A binder for the DUF1127 domain-containing protein of Aliiroseovarius sp. faced a chemically mixed site, where carboxylates lay among aliphatic side chains and exposed loop backbone. Covering the nonpolar parts of such a surface also takes water away from their polar neighbours, and that cost has to be repaid. Every structure and binding outcome here was computed from models of the complex, and none was measured.

Target sequence: MAYAISATHGLAHVIADALNTAIDTVATAVKNRIDYNKMVRELEALGPRELDDIGIAPWQIHEIAQESVYGR

Starting minibinder, 75 residues: EPSAPRRRRRRSRRAFRIFRRMLRELRRRKRRGSSKEELAELLERRFHEFPEEFRKLISPRELKLLRKILEQAIQ

Here is the predicted structure of the unmutated complex.
């Protein structure tokens, strides 16, 4: 069955694609976590007065960083 | 009568809501496939529209941080 020959070549391709996708997913997650942590630290470096100046409550810092990096 | 800190806080929160809307717009456009050049131009246009409210309430350092947040969103 052409399906069996296709499946063998497709399986190697699928496994390679799955590995590359997993590597990219991990790399993206690490980058996003680093970017998120940097943004939180920069916002936390603002004092209470500066946070009040720009209208950020302290509990919103993580929400803002998440929206900036992850988009939700 | 509302005290000066309370009025300033209300204006700050309103300006920040506008900033949050702008952040969401940039992220949405990025998800839809807009190029970095298009996103950078949109950022400049939208950020220019808000500086008056921000300039009255915030320092140049704080304004730079808000801009940095938007620049991260289009990366």
């Amino acid at each position: 069955m052409a399906y069996a020959i296709s499946a063998t070549h497709g399986l190697a391709h699928v496994i390679a694609d799955a590995l590359n996708t997993a590597i990219d997913t991990v790399a993206t997650a690490v980058k996003n976590r680093i970017d998120y942590n940097k943004m939180v630290r920069e916002l936390e470096a603002l004092g209470p007065r500066e946070l009040d100046d720009i209208g950020i409550a302290p509990w919103q810092i993580h929400e803002i960083a998440q929206e900036s990096v992850y988009g939700r | 009568e509302p005290s000066a800190p309370r009025r300033r806080r209300r204006r700050s929160r309103r300006a920040f809501r506008i900033f949050r809307r702008m952040l969401r717009e940039l992220r949405r456009r990025k998800r839809r496939g807009s190029s970095k050049e298009e996103l950078a131009e949109l950022l400049e246009r939208r950020f220019h529209e808000f500086p008056e409210e921000f300039r009255k309430l915030i320092s140049p350092r704080e304004l730079k941080l808000l801009r940095k947040i938007l620049e991260q969103a289009i990366q």

In the starting model, the binder's arginine-rich helix 1 ran from target Asp52 and Asp53, past Glu63 and Glu67, to Gly71. Binder helix 4 covered target Met39, Leu43, Leu46 and Ile54. Each mutant was made from the best design so far and compared with it, and all mutations were in the binder.

For Arg20 to Tyr with Arg27 to Ser, the computed result was weaker binding. Both sat on helix 1, where Arg20 had formed salt bridges with target Glu63 and Glu67, and Arg27 had rested against target Gly71. The mutant could not be placed reliably. Lost charge pairing was a plausible cause, though the two mutations were not separated.

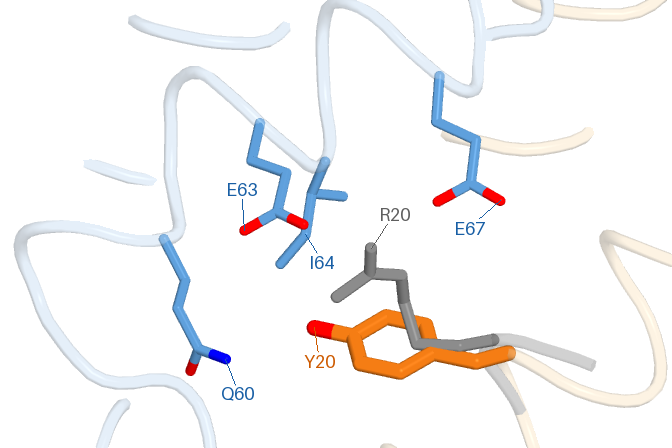
Arg20 to Tyr overlaid on the earlier pose, with the old side chain gray, the new one orange, and target Gln60, Glu63, Ile64 and Glu67 blue. The close-ups each come from a single predicted structure, whose polar contacts are dashed; some don't hold up in repeat predictions, and the text doesn't count them.

I called Phe16 to Leu with Arg27 to Ser a predicted loser for binding. The ring of binder Phe16, on helix 1, had covered target Gly55, Ile56 and Ile64. Both replacements were smaller and may have left gaps, but there was no dependable model in which to check.

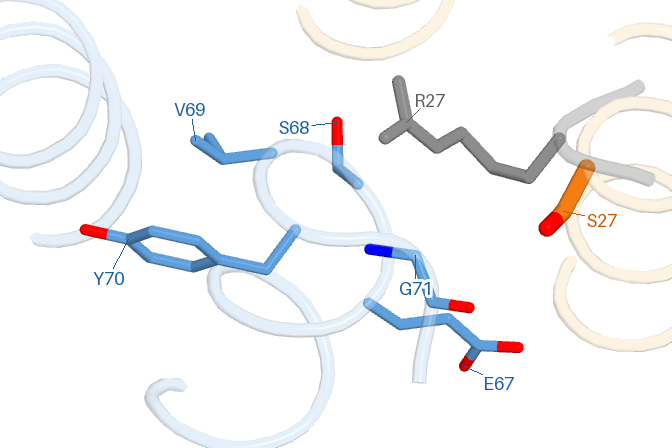
Arg27 to Ser overlaid on the earlier pose, beside target Glu67 through Gly71.

After Phe16 to Ile, Leu23 to Glu and Leu65 to Tyr, the binder was predicted to lose affinity. Binder Leu23 had lain against target Glu67 and Ser68, and Leu65, on helix 4, against target Glu42, Leu43 and Leu46. No clear binding geometry emerged. Repulsion from target Glu67 or a poor fit of the reshaped side chains could have contributed.

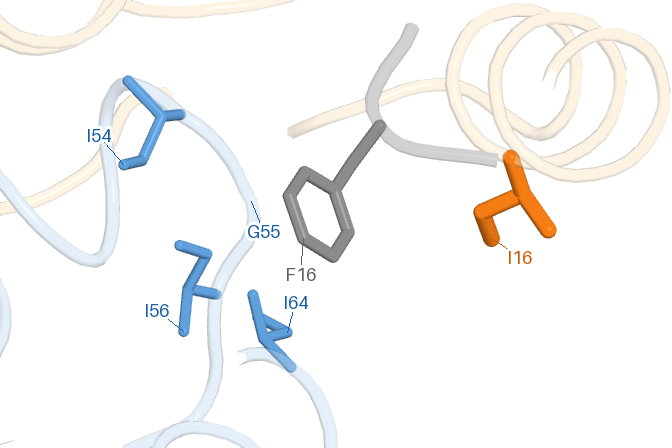
Phe16 to Ile overlaid on the earlier pose, with target Ile54, Gly55, Ile56 and Ile64.

The affinity of the Arg27 to Val, Arg61 to Leu mutant was estimated to be lower than that of the starting design. Binder Arg27 had reached target Gly71, while Arg61, on helix 4, only grazed target Ala45, Leu46 and Glu50. The mutant's placement was uncertain, but removing two positive charges may have reduced attraction to this acidic site.

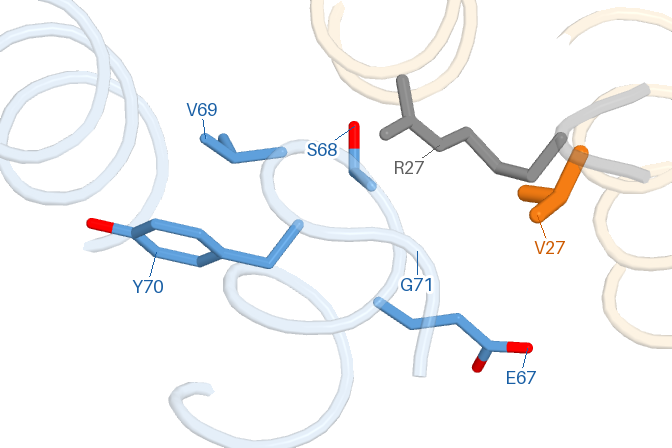
Arg27 to Val overlaid on the earlier pose, beside target Glu67 through Gly71.

There was reason to expect that Ala73 to Arg weakened binding. This helix 4 alanine had only brushed target Ser68. A long, charged replacement might have been hard to accommodate, though without a trustworthy pose the cause stayed open. The starting design remained the best so far.

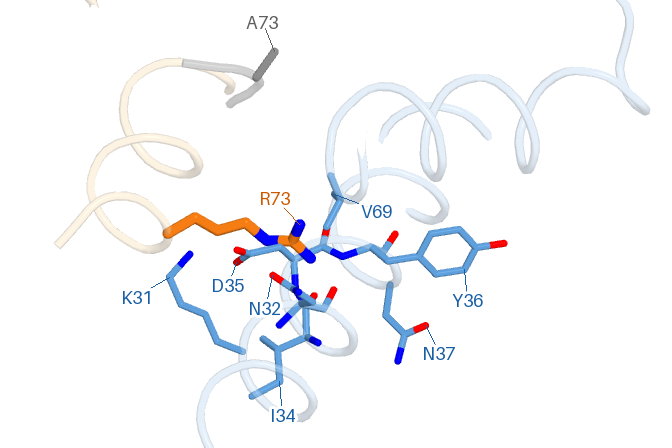
Ala73 to Arg overlaid on the earlier pose, with target residues including Lys31, Asp35, Tyr36 and Val69.

Computation gave tighter binding for Glu62 to Ala. The helix 4 glutamate had pressed against target Glu50, Asp53 and Ile54, with its negative charge close to that of Asp53. Alanine made only light contact with target Leu46, Glu50 and Ile54. Nearby, binder Phe54 now met target Ile54, binder Ser59 hydrogen-bonded to target Glu50, and binder Arg61 to the backbone of target Ala45. I inferred that relieving the repulsion let this region settle against the target. The mutation was carried forward.

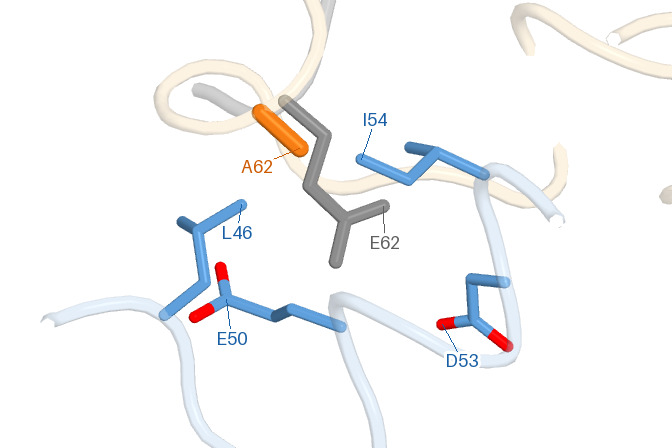
Glu62 to Ala, with target Leu46, Glu50, Asp53 and Ile54.

I rated Phe16 to His, Arg27 to Phe and Ile69 to Leu together as a predicted winner by a wide margin. Binder His16 gave up phenylalanine's contacts with target Ile56 and Ile64 but hydrogen-bonded to the backbone of target Gly55. Binder Phe27 traded arginine's hydrogen bond to the target Ser68 backbone for packing across target Ser68, Tyr70 and Gly71. On helix 4, Leu69 kept target Met39 and Ile64 and also reached Leu43.

A polar ring can satisfy exposed backbone, an aromatic face can lie flat against a glycine, and leucine branches farther from the main chain than isoleucine. Any of these might have helped, as might the new bonds from binder Arg8 and Ser12 to target Asp52. All three mutations were kept.

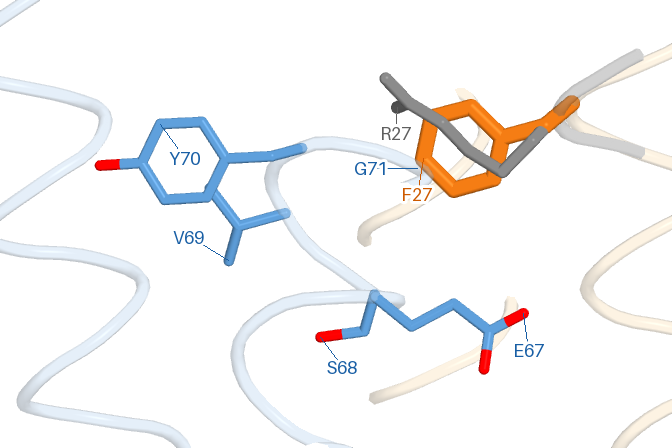
Arg27 to Phe, beside target Glu67 through Gly71.

After Arg8 to Gln, the model showed a loss in affinity relative to the best design so far. This helix 1 arginine had formed salt bridges with target Asp52 and Asp53 while lying against target Arg49, despite their like charges. Glutamine kept only a hydrogen bond to Asp53, suggesting that a neutral donor could not replace the charge.

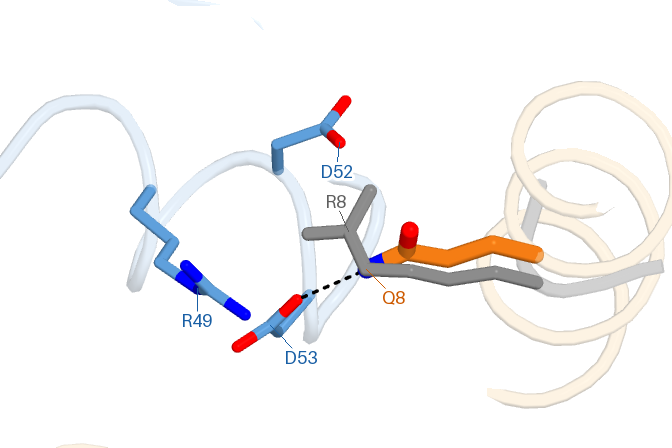
Arg8 to Gln, with target Arg49, Asp52 and Asp53.

The Arg8 to Phe mutant's affinity was estimated to be far lower than that of the best design so far. The salt bridges gave way to a glancing contact with target Asp52. Unlike glutamine, the ring offered the carboxylates no hydrogen bond, which probably explained the larger loss.

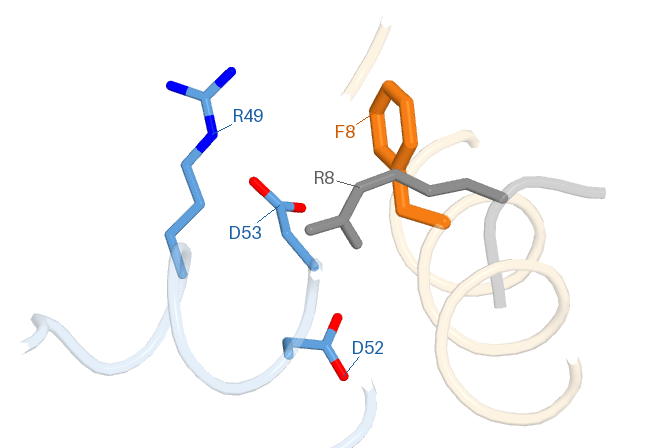
Arg8 to Phe, with target Arg49, Asp52 and Asp53.

Leu23 to Ile, Arg61 to Phe and Leu69 to Ala were together expected to make binding much weaker. Binder Leu23 had touched target Glu67 and Ser68, Arg61 had by now paired with target Glu50, and Leu69 had nestled among target Met39, Leu43 and Ile64. The complex was poorly defined. A lost salt bridge and an emptied hydrophobic patch were both reasonable suspects.

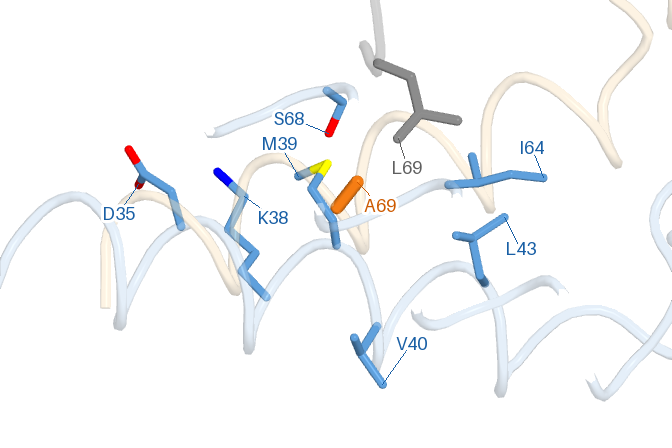
Leu69 to Ala overlaid on the earlier pose, with target residues including Met39, Leu43, Ile64 and Ser68.

Much weaker binding was computed for Arg20 to Asn. The arginine had bridged target Glu63 and Glu67, and the mutant found no convincing position on the target. Short, neutral asparagine presumably could not engage that pair.

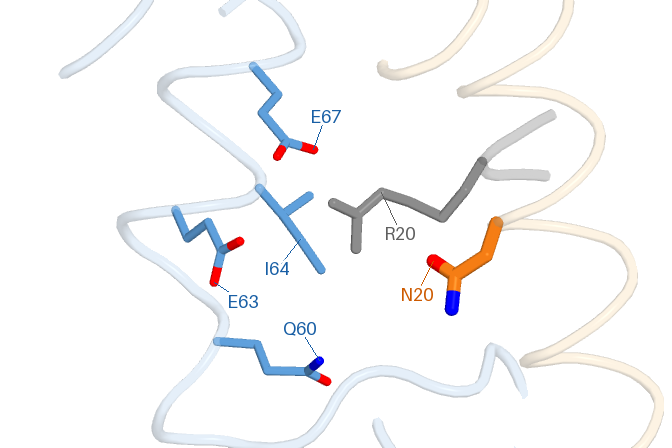
Arg20 to Asn, with target Gln60, Glu63, Ile64 and Glu67.

I marked Arg20 to Gln as a heavy loser in predicted binding. Again no reliable pose replaced the salt-bridged one. An extra methylene did not rescue the amide, which pointed to a need for arginine's charge, its full reach, or both.

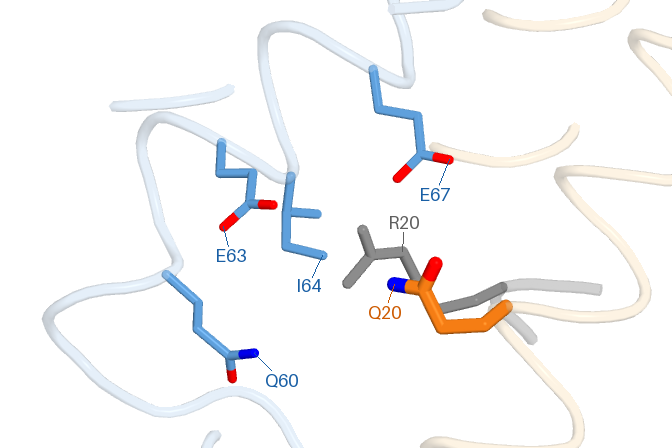
Arg20 to Gln, with target Gln60, Glu63, Ile64 and Glu67.

After Arg20 to Glu with Ser59 to Thr, predicted affinity fell sharply. The first mutation reversed the charge facing target Glu63 and Glu67, and the second added a methyl to a loop residue that had hydrogen-bonded to target Glu50. The mutant's contacts were unresolved. Charge reversal seemed the likelier cause, though the threonine's share was unknown.

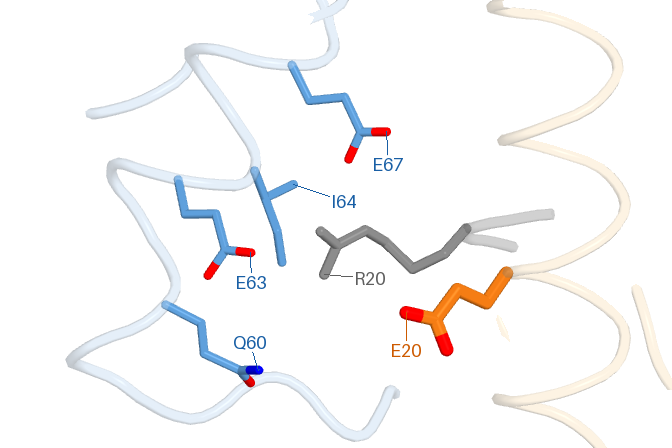
Arg20 to Glu overlaid on the earlier pose, with target Gln60, Glu63, Ile64 and Glu67.

With Phe27 to Trp and Leu57 to Val, affinity was estimated to be higher than that of the best design so far. Binder Trp27 kept phenylalanine's contacts with target Tyr70 and Gly71, added Val69, and hydrogen-bonded to the backbone of target Glu67 and Ser68. On helix 3, Val57 only skimmed target Asp53, as leucine had. Binder Arg31 gained a hydrogen bond to the target Gly71 backbone, while binder Ala73 lost one to target Ser68. The indole, a broad ring with an NH donor, looked like the source of the gain, but it was not tested alone. Both mutations were carried forward.

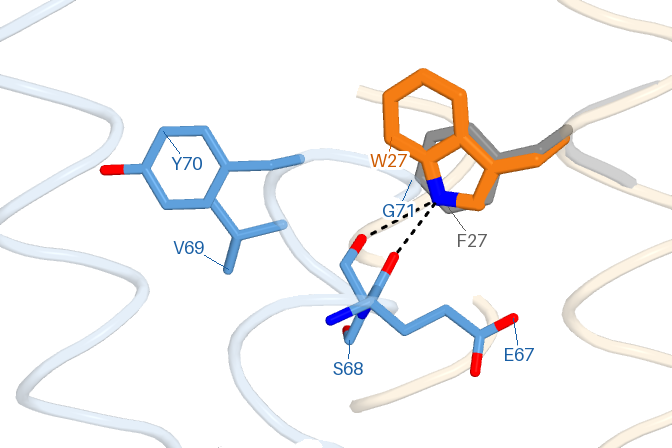
Phe27 to Trp, beside target Glu67 through Gly71.

There were grounds to expect weaker binding from Ile58 to Arg, Leu65 to Met and Leu70 to Asn. In the binder's loop, Ile58 had leaned on target Ile54, whereas arginine scarcely reached target Asp53. Binder Met65 retained leucine's contacts and added target Met39, and binder position 70 had no consistent contact before or after. The cost might have come from lost packing at 58, or from asparagine destabilizing helix 4.

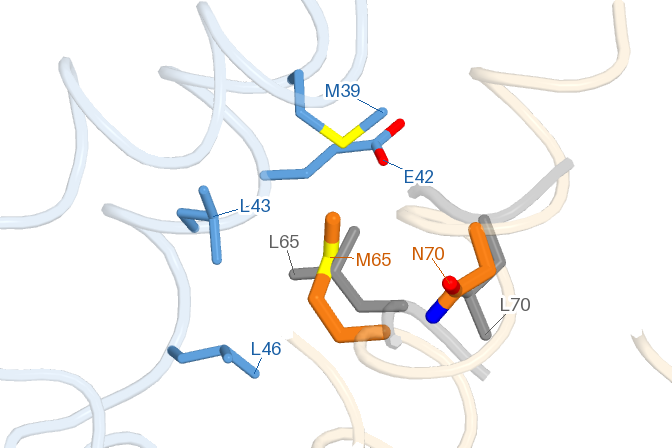
Leu65 to Met and Leu70 to Asn, with target Met39, Glu42, Leu43 and Leu46.

For Ser12 to Asp, Leu23 to His and Trp27 to Ser, computed binding was far weaker. Binder Ser12 had hydrogen-bonded to the backbone of target Asp52 and Asp53, an unpromising place for another carboxylate. Farther along helix 1, the mutant gave up the leucine beside target Glu67 and the indole against target Val69 through Gly71. No credible pose remained, and the blame could not be divided.

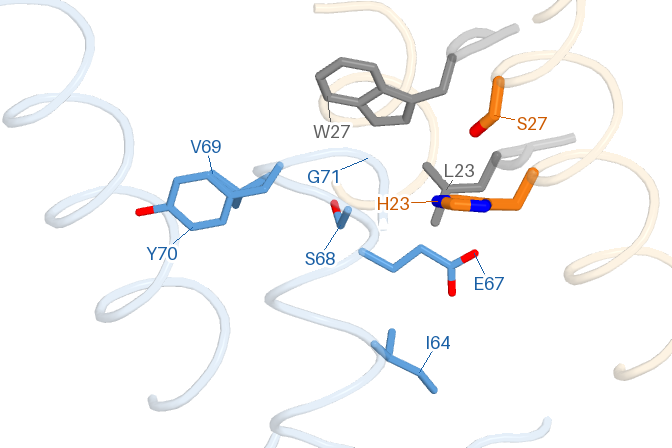
Trp27 to Ser and Leu23 to His, with target Ile64 and Glu67 through Gly71.

I counted Arg20 to Glu with Ile58 to Arg as a predicted loser. Binder Glu20 replaced the salt bridges with a like charge near target Glu67, and Arg58 again let go of target Ile54, although binder Val57 picked up that contact. Binder Ser12 also lost its bond to the target Asp53 backbone. Repulsion and poorer packing may both have mattered.

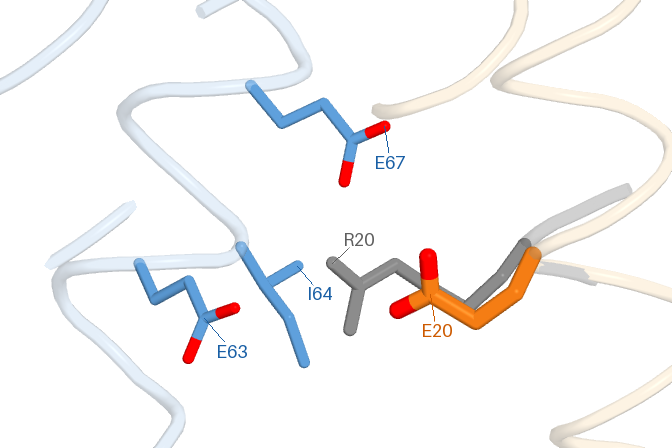
Arg20 to Glu, with target Glu63, Ile64 and Glu67.

After Arg61 to Lys, modelled affinity was about level with the best design so far. Lysine stayed against target Leu46 but lost the salt bridge to target Glu50 and the hydrogen bond to the target Ala45 backbone. Those bonds apparently added little, at least while a positive charge remained. Arginine was retained.

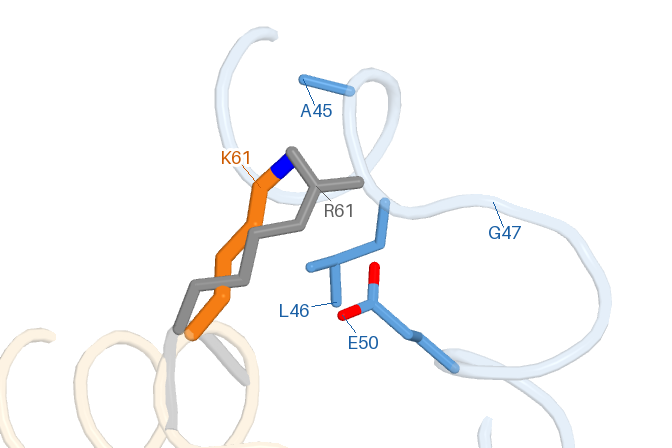
Arg61 to Lys, with target Ala45, Leu46, Gly47 and Glu50.

For Arg20 to Glu alone, affinity was estimated to be far below that of the best design so far. With an acid in place of the partner for target Glu63 and Glu67, the binder had no well-defined placement, consistent with repulsion. The contacts did not explain why the same mutation had cost less alongside Ile58 to Arg.

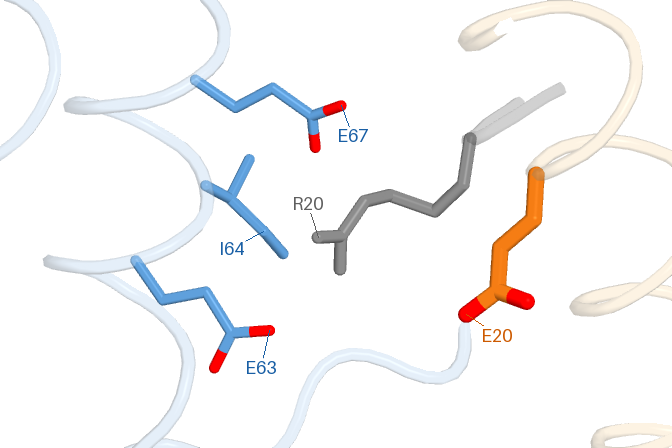
Arg20 to Glu overlaid on the earlier pose, with target Glu63, Ile64 and Glu67.

The best design overall carried Phe16 to His, Arg27 to Trp, Leu57 to Val, Glu62 to Ala and Ile69 to Leu. It was predicted to bind far better than the start, and its interface was modelled with confidence.

Final sequence: EPSAPRRRRRRSRRAHRIFRRMLRELWRRKRRGSSKEELAELLERRFHEFPEEFRKVISPRALKLLRKLLEQAIQ

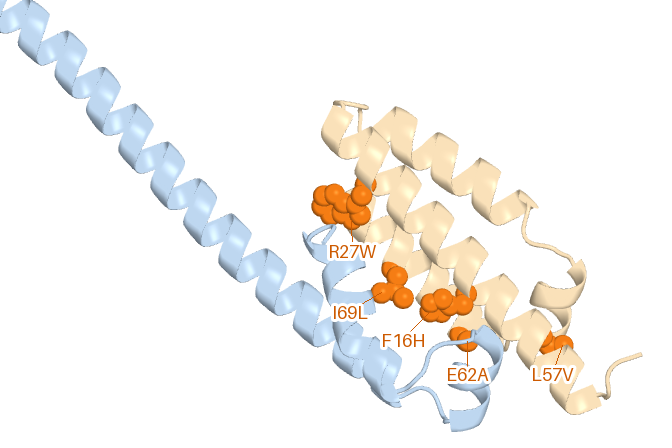
The whole final complex, with the target pale blue, the binder pale orange, and side chains that differ from the start as orange spheres.

The predictions favored arginines on helix 1 opposite the target's acidic pairs: binder Arg8 for target Asp52 and Asp53, and binder Arg20 for target Glu63 and Glu67. They also favored small, neutral alanine over glutamate at binder position 62, near target Glu50 and Asp53. Single mutations supported all three preferences, and showed that binder position 61 accepted either arginine or lysine.

Less directly, combined mutations favored side chains that hydrogen-bonded to the target's backbone, namely binder Ser12, His16 and Trp27, the last also supplying a broad aromatic face. They likewise favored aliphatic packing, with binder Leu23 against target Glu67 and Ser68, binder Ile58 on target Ile54, and binder Leu65 and Leu69 over target Met39, Leu43, Leu46 and Ile64. The changes to avoid, by these predictions, were acids facing the target's carboxylates, neutral replacements for binder Arg8 or Arg20, arginine at binder position 73 and, more tentatively, small side chains at binder positions 27 and 69.